The target is a tubby C-terminal domain-like protein from Alkalicoccobacillus.

Target sequence: MNFSYTAPTIARSTDSFSIYDGQAKIGSMERFFTKQTRNPIYDVNIRTYDDRNQDTYTISQKKIKLLGETKWEILKNDQTIGEAEYPKGFFKAHQVVVYLEGHPTFTFKIQMDRTAVILDKKEEQIGSTERTTNIQHTYEGEVDGHFFQMPLILFYGLVHTFWCSSNLS

Starting binder sequence: MKIKDLSPEMQESHFYFAMNFDVDMTEDTTPLEVMKRFVRANPEEADEDFFEDMKEAGFSDEEIQEIRELVEELQ

Computed backbone of the complex, before any changes:
Amino acid sequence: MNFSYTAPTIARSTDSFSIYDGQAKIGSMERFFTKQTRNPIYDVNIRTYDDRNQDTYTISQKKIKLLGETKWEILKNDQTIGEAEYPKGFFKAHQVVVYLEGHPTFTFKIQMDRTAVILDKKEEQIGSTERTTNIQHTYEGEVDGHFFQMPLILFYGLVHTFWCSSNLS
Amino acid sequence: MKIKDLSPEMQESHFYFAMNFDVDMTEDTTPLEVMKRFVRANPEEADEDFFEDMKEAGFSDEEIQEIRELVEELQ
Repeated sequence: MNFSYTAPTIARSTDSFSIYDGQAKIGSMERFFTKQTRNPIYDVNIRTYDDRNQDTYTISQKKIKLLGETKWEILKNDQTIGEAEYPKGFFKAHQVVVYLEGHPTFTFKIQMDRTAVILDKKEEQIGSTERTTNIQHTYEGEVDGHFFQMPLILFYGLVHTFWCSSNLS
Repeated sequence: MKIKDLSPEMQESHFYFAMNFDVDMTEDTTPLEVMKRFVRANPEEADEDFFEDMKEAGFSDEEIQEIRELVEELQ
């Protein structure tokens, strides 16, 4: 399965933007902030709206901390369905580990070339994603369609959580 | 000991740290100087969890004390 979306180029933008499957709009996504931080990568919160199912997903950061364990809570219509985390440690590549009810655990992980891989529990690659230009914030990638059993708009929200928390400067 | 004198694994680890947090470093930079630059830019991150992570990463008590003193100076 291939995916693509374009986000606002201003990192602190809270503007809602549309998510498409081919030419069909499937929903929208927006970023929100809970406090002022020196760098916007330190306060990452994403809300998605699923037009198909009329569901809202919220990925909210529990703590704003650079080096300690960072956690996100994942809500479906105000009910907790999972969490994500950046594991504790100084010297880890940027990564977001995703725990969802009824879904195998997976990880987004930055590479030295600033592309990202998507890994299963065994650290085997099941997908990839990258920002395709430095001028536009267009993100593209591919995933094993048999592995991912979640609403597409939630998956896009998780991809954007990873990218918004990544230092691409 | 400079970054270039570390194992390839440790050099890569410091590269990720510098990349993740916009810390200036070169191969001639020391791990302690990288930590000092990080703390100067992010003094709010230098709590007891940070110092525990420094110890776990192999910094000496003397090196950790240098960072504690730097944080006090910045307040």

All structures and outcomes here come from computation, and none is an experimental measurement.

Round 1 combines the binder edits N20W, F21H and D53G, and together they are predicted to be neutral. The starting design has no reliably modelled position on the target, but this variant does. Its W20 hydrogen bonds to the target's H94 and S165 backbone, and through its own backbone to N167. Its H21 hydrogen bonds to target Y42, while G53 grazes target F90. These contacts bring no advantage, so the starting design remains the incumbent, the best so far.

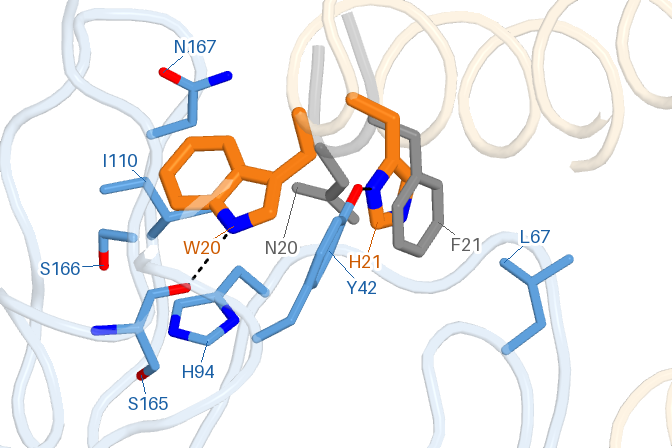
N20W and F21H with target Y42, H94, S165 and N167, showing old side chains in gray, new ones in orange and target residues in blue. Only one of the repeated predictions is pictured each time, with dashes for its possible hydrogen bonds; the discussion ignores those that don't recur across predictions.

Round 2 tries M35L in the binder's second helix, and the ranking stays about level. One hydrophobic side chain replaces another, the placement on the target remains uncertain, and methionine is kept.

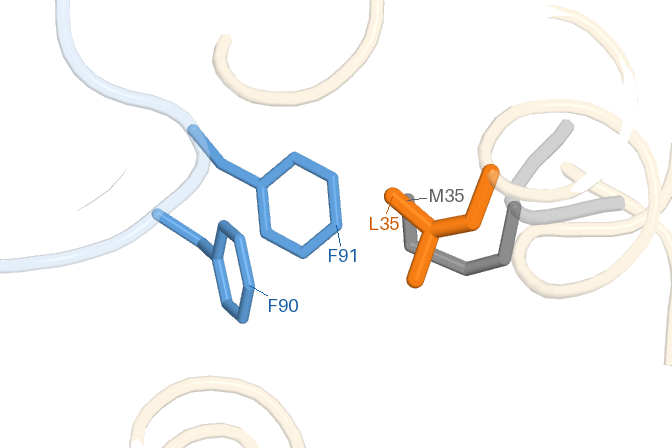
M35L with target F90 and F91.

In round 3, H14F, Y16G and F21Y, all in the first helix, rank worse than the incumbent. Neither design docks convincingly, so there are no dependable contacts to explain the drop.

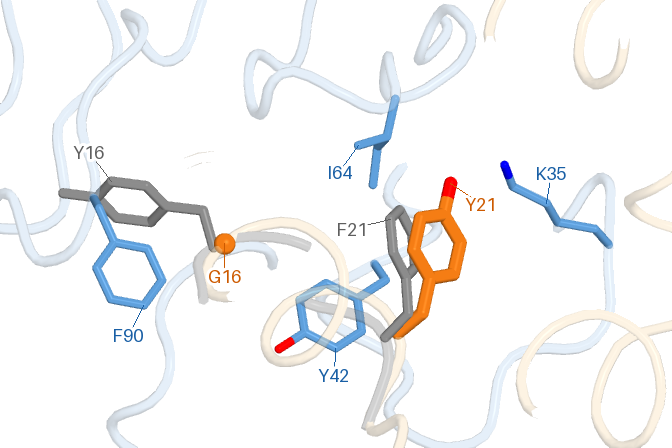
F21Y and Y16G with target K35, Y42, I64 and F90, the old binder laid onto the new pose.

Round 4 takes Y16G alone, which is predicted to be deleterious. Docking is still unresolved. Glycine removes a large aromatic surface and makes a helix more flexible, and either effect could contribute.

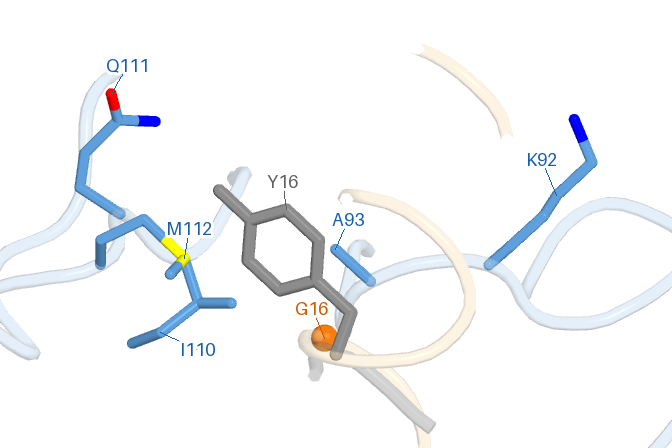
Y16G with target K92, A93, I110, Q111 and M112.

N20L, in round 5, ranks worse. Leucine is close to asparagine in size but lacks the side-chain hydrogen bonding that both asparagine and tryptophan offer. That may matter, although without a trustworthy pose it is only a guess.

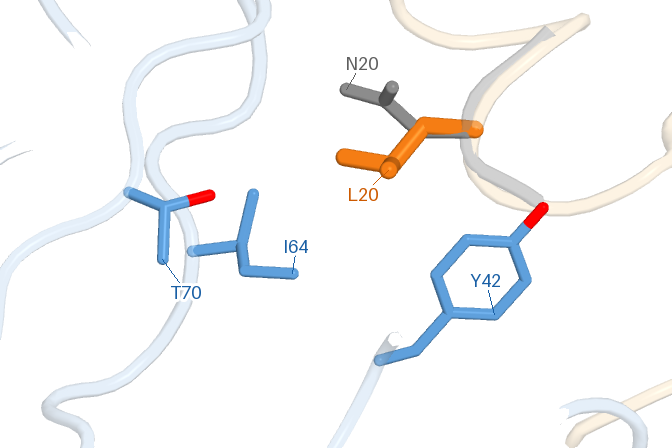
N20L with target Y42, I64 and T70, the old binder laid onto the new pose.

Round 6 makes S13G in the first helix, and the design ranks better. The binder now has a well-defined position, with G13 just brushing target F91. Nearby, the binder's M10, H14 and F17 also rest against F91, and its Y16 lies across target K92, A93, I110 and M112. Glycine adds almost no contact itself, so the likely benefit is room for the helix to approach the target. This design becomes the incumbent.

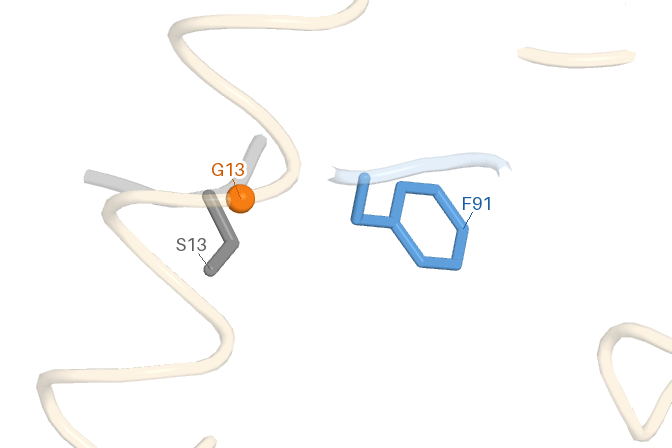
S13G with target F91.

Round 7 pairs M10Y with N20S and is predicted to be deleterious. In the incumbent, M10 leans on target F91, while N20 sits against target H94 and hydrogen bonds to Y86 and the K92 backbone. The variant loses its defined pose. Serine may be too short for those bonds, or tyrosine may fit poorly beside F91, and the pair cannot tell us which.

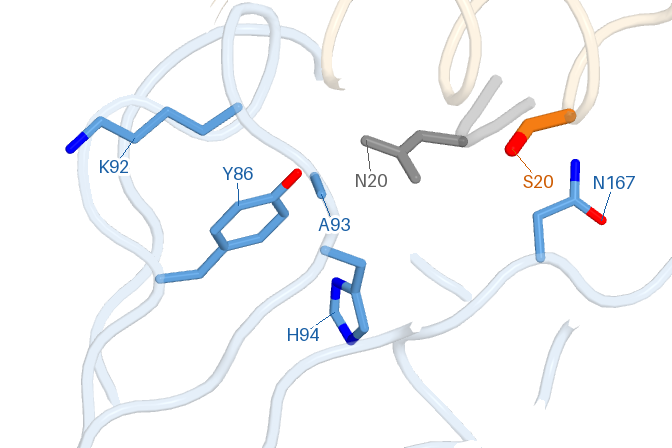
N20S with target Y86, K92, A93, H94 and N167.

With F17Y, F21L and F38W in round 8, the design ranks far worse. These binder phenylalanines form a hydrophobic patch: F17 meets target L67, F90 and F91, while F21 and F38 both cover target L66 and L67. After the edits, the binder can no longer be placed reliably. Adding a hydroxyl, removing a ring and enlarging another plausibly spoils a close nonpolar fit.

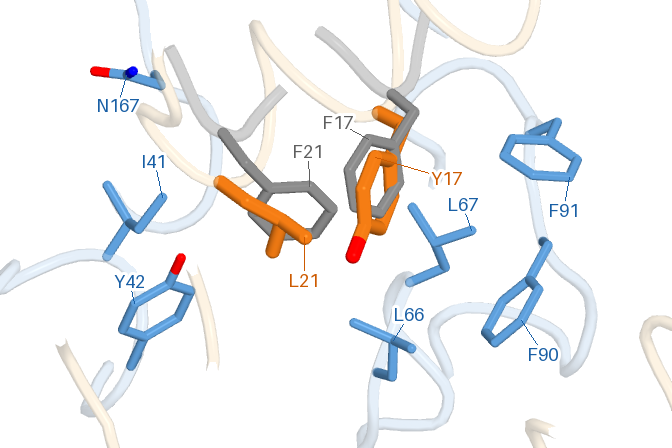
F21L and F17Y with target Y42, L66, L67, F90 and F91.

Round 9 brings Y16A and D53S, which together rank worse. The incumbent's Y16 spans the target surface from K92 to M112, and D53, in the third helix, lies against target F90. Both side chains get shorter, and the docking becomes uncertain. Losing the tyrosine ring is a reasonable suspect given round 4, though D53S may contribute.

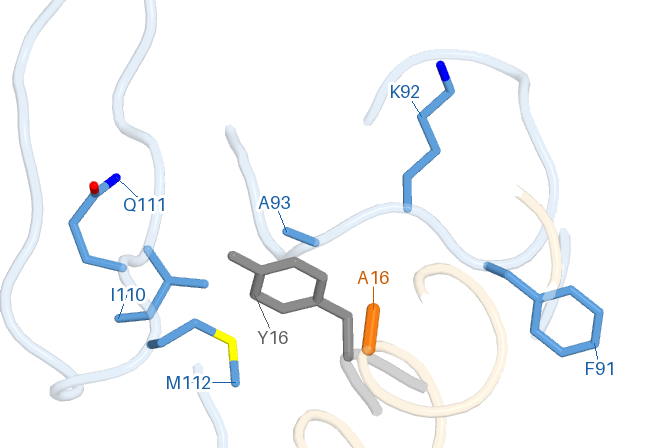
Y16A with target K92, A93, I110 and M112.

G13A, in round 10, is predicted to be deleterious. Glycine's light touch on target F91 gives way to an unresolved pose. Alanine normally suits a helix better than glycine, yet both alanine and serine do worse here, suggesting that even a methyl group crowds the target. The incumbent keeps G13.

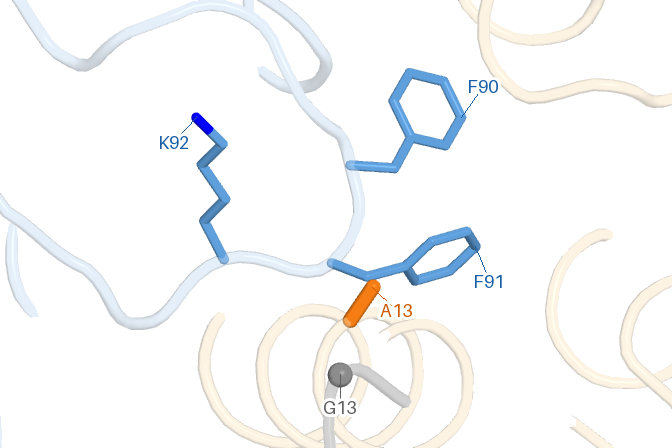
G13A with target F90, F91 and K92, the variant laid onto the earlier design's pose.

Round 11 combines Y16T, N42Q and F50L, and the result ranks far worse. The edits alter the binder's broad Y16 contact, its N42 hydrogen bond to target R38, and its F50 contact with target L67. No credible pose survives. Removing aromatic rings from separate parts of the interface could explain this, but no single edit can be blamed.

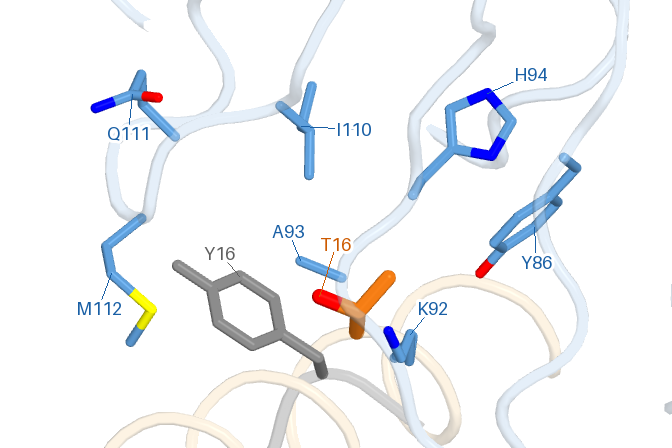
Y16T with target K92, A93, I110 and M112.

In round 12, H14I alone ranks far worse. Histidine rests against target F91, whereas the isoleucine variant has no settled position. A side chain that branches close to the backbone may be a poor substitute for the flat, polar ring.

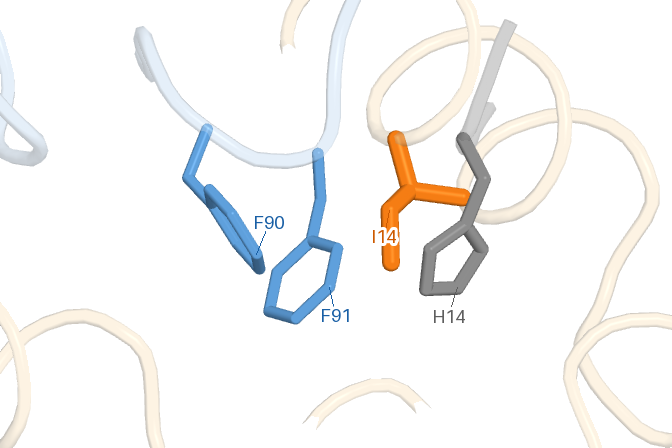
H14I with target F90 and F91.

Round 13 introduces F15Y, M19S and D22Y, a set predicted to be deleterious. Before the edits, the binder's F15 contacts target M112, its M19 contacts target R114 and makes a backbone hydrogen bond to N167, and its D22 skims N167. Afterwards neither new tyrosine holds a lasting contact, and S19 only grazes N167. The binder shifts, gaining contacts elsewhere, including E9 with target K92, but pulling Y16 off target K92, A93 and I110. The gains apparently do not make up for the losses.

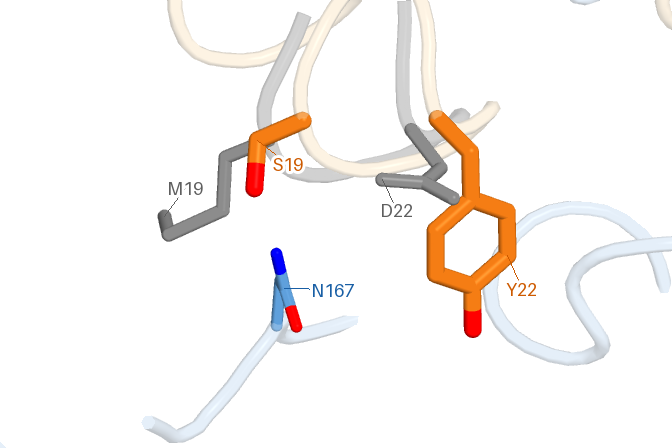
M19S and D22Y with target N167, the old binder laid onto the new pose.

F15V and E56R, in round 14, are predicted to be beneficial. Valine keeps phenylalanine's contact with target M112, so a ring seems unnecessary there. E56 had no persistent target contact, and R56 puts a positive charge near target K88, which would ordinarily be unfavorable. The binder's M35 also gains a contact with target F91. That may help, but the contacts do not clearly explain the improvement. Both edits enter the incumbent.

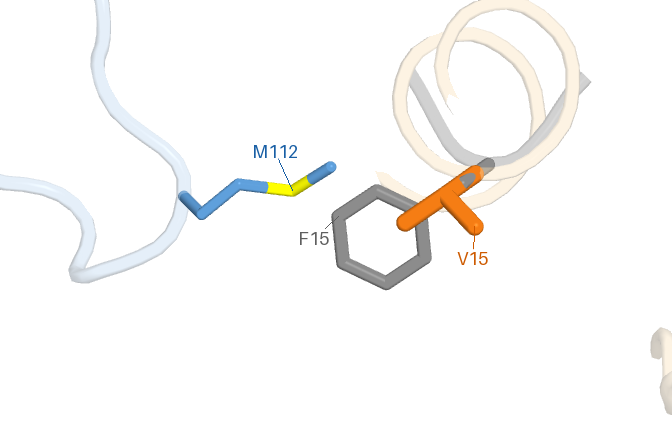
F15V with target M112.

Round 15 changes the end of the second helix and the following loop with N42A, E44L and E45P, and it ranks better. The binder's A42 keeps asparagine's contact with target L66 and makes a backbone hydrogen bond to target R38. Where E44 had no stable partner, L44 nestles among target T37, Y42, I64, K65 and L66. P45 only skims L66, giving up glutamate's contact with target K65 and hydrogen bond to the L66 backbone.

Elsewhere, the binder's P43 reaches target R38 and N39, its Y16 reaches Q111, and its F21 leaves L66. Leucine filling a largely hydrophobic patch is the most visible gain, though it is not tested alone. All three edits are carried forward.

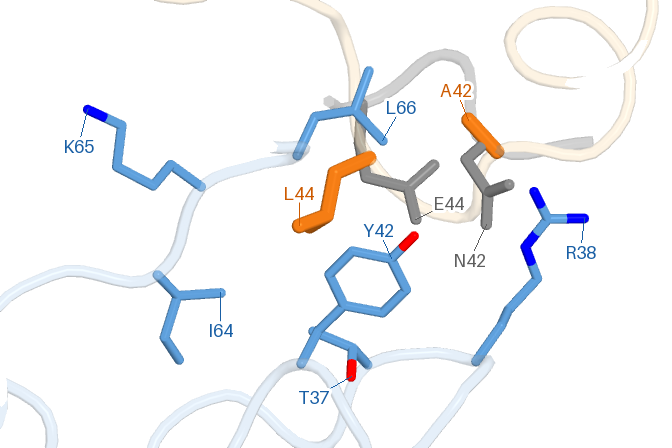
E44L and N42A with target T37, R38, Y42, I64, K65 and L66, the old binder laid onto the new pose.

Round 16 tests H14F by itself, and it ranks far worse. Phenylalanine contacts target F91 as histidine did, and the binder's N20 gains a hydrogen bond to the target H94 backbone. However, the binder's Y16 loses target Q111, and its A42 loses target R38 and L66. These changes hardly account for so large a drop. Taken with H14I, the result suggests that histidine's particular shape or polarity matters.

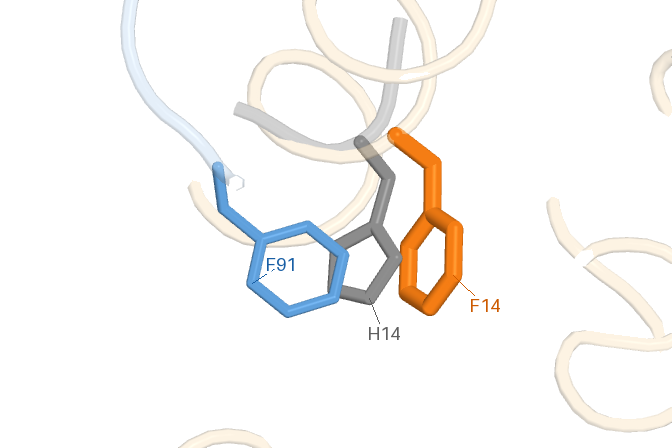
H14F with target F91.

In round 17, F38Y, P43F and F59Y are predicted to be strongly deleterious. In the incumbent, F38 covers target L66 and L67, P43 meets target R38, N39 and Y42, and F59 touches target F91. The variant cannot be docked with confidence. Hydroxyl groups may be costly in these nonpolar contacts, or a ring at binder position 43 may be too bulky.

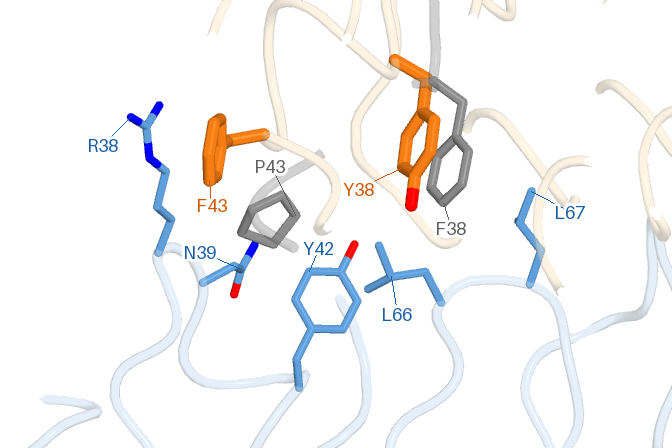
F38Y and P43F with target R38, N39, Y42, L66 and L67.

Round 18 makes P43L, which ranks better. Of proline's partners, leucine keeps only target R38. Meanwhile the binder's F38 and A42 gain target Y42, and its R40 gains a backbone hydrogen bond to target R38. Its F17 loses target L67, and A42 loses R38 and L66. Since leucine itself reaches less of the target, the benefit may come from releasing proline's backbone constraint and letting the neighbors resettle. The edit joins the incumbent.

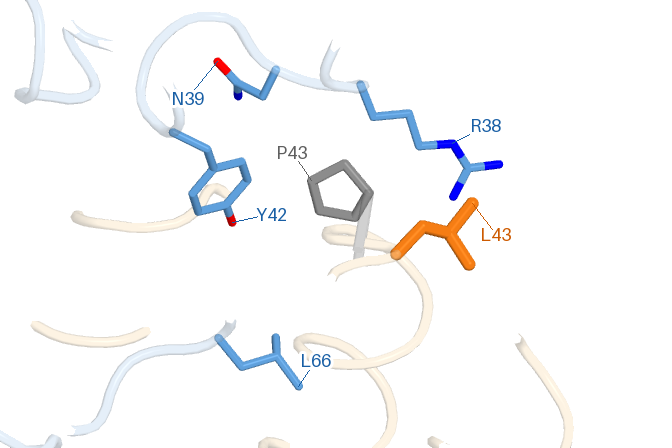
P43L with target R38, N39, Y42 and L66.

The best design overall carries S13G, F15V, N42A, P43L, E44L, E45P and E56R. It ranks far better than the start and has a confidently predicted interface.

Final binder sequence: MKIKDLSPEMQEGHVYFAMNFDVDMTEDTTPLEVMKRFVRAALLPADEDFFEDMKRAGFSDEEIQEIRELVEELQ

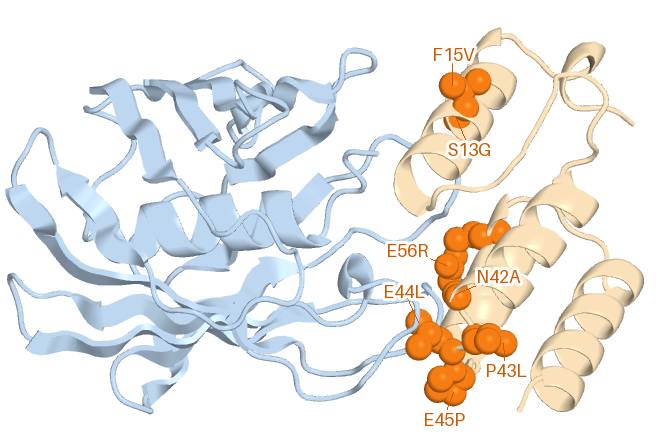
The whole final complex, with the target in pale blue, the binder in pale orange and side chains that differ from the start as orange spheres.

The predictions favor a binder that surrounds the target's F90 and F91 with mostly hydrophobic side chains, here M10, F17, M35, F50, M54, A57 and F59. Beside F91, single edits give the clearest preferences: glycine over serine or alanine at binder position 13, and histidine over isoleucine or phenylalanine at 14.

Along the same binder helix, they favor tyrosine at 16 to span target K92, A93 and I110 through M112, and a hydrogen-bonding asparagine at 20 for the backbone of target K92 and H94. Valine suffices at binder position 15, and M19 reaches target I110, R114 and N167.

The other main patch, target Y42, L66 and L67, is predicted to suit the binder's phenylalanines at 21, 38 and 50 and leucine at 44, with leucine preferred to proline at 43 beside target R38. At the edge, the binder's D47 forms a salt bridge with target K65. Binder R56 near target K88 and binder D49 near target E69 are like-charge pairs that the model tolerates, with no evidence that they help.

The predictions argue against adding bulk at binder position 13, replacing H14 with a purely hydrophobic residue, or shrinking Y16. They also discourage altering the phenylalanines that face the target's hydrophobic loops, although that evidence comes only from combined edits.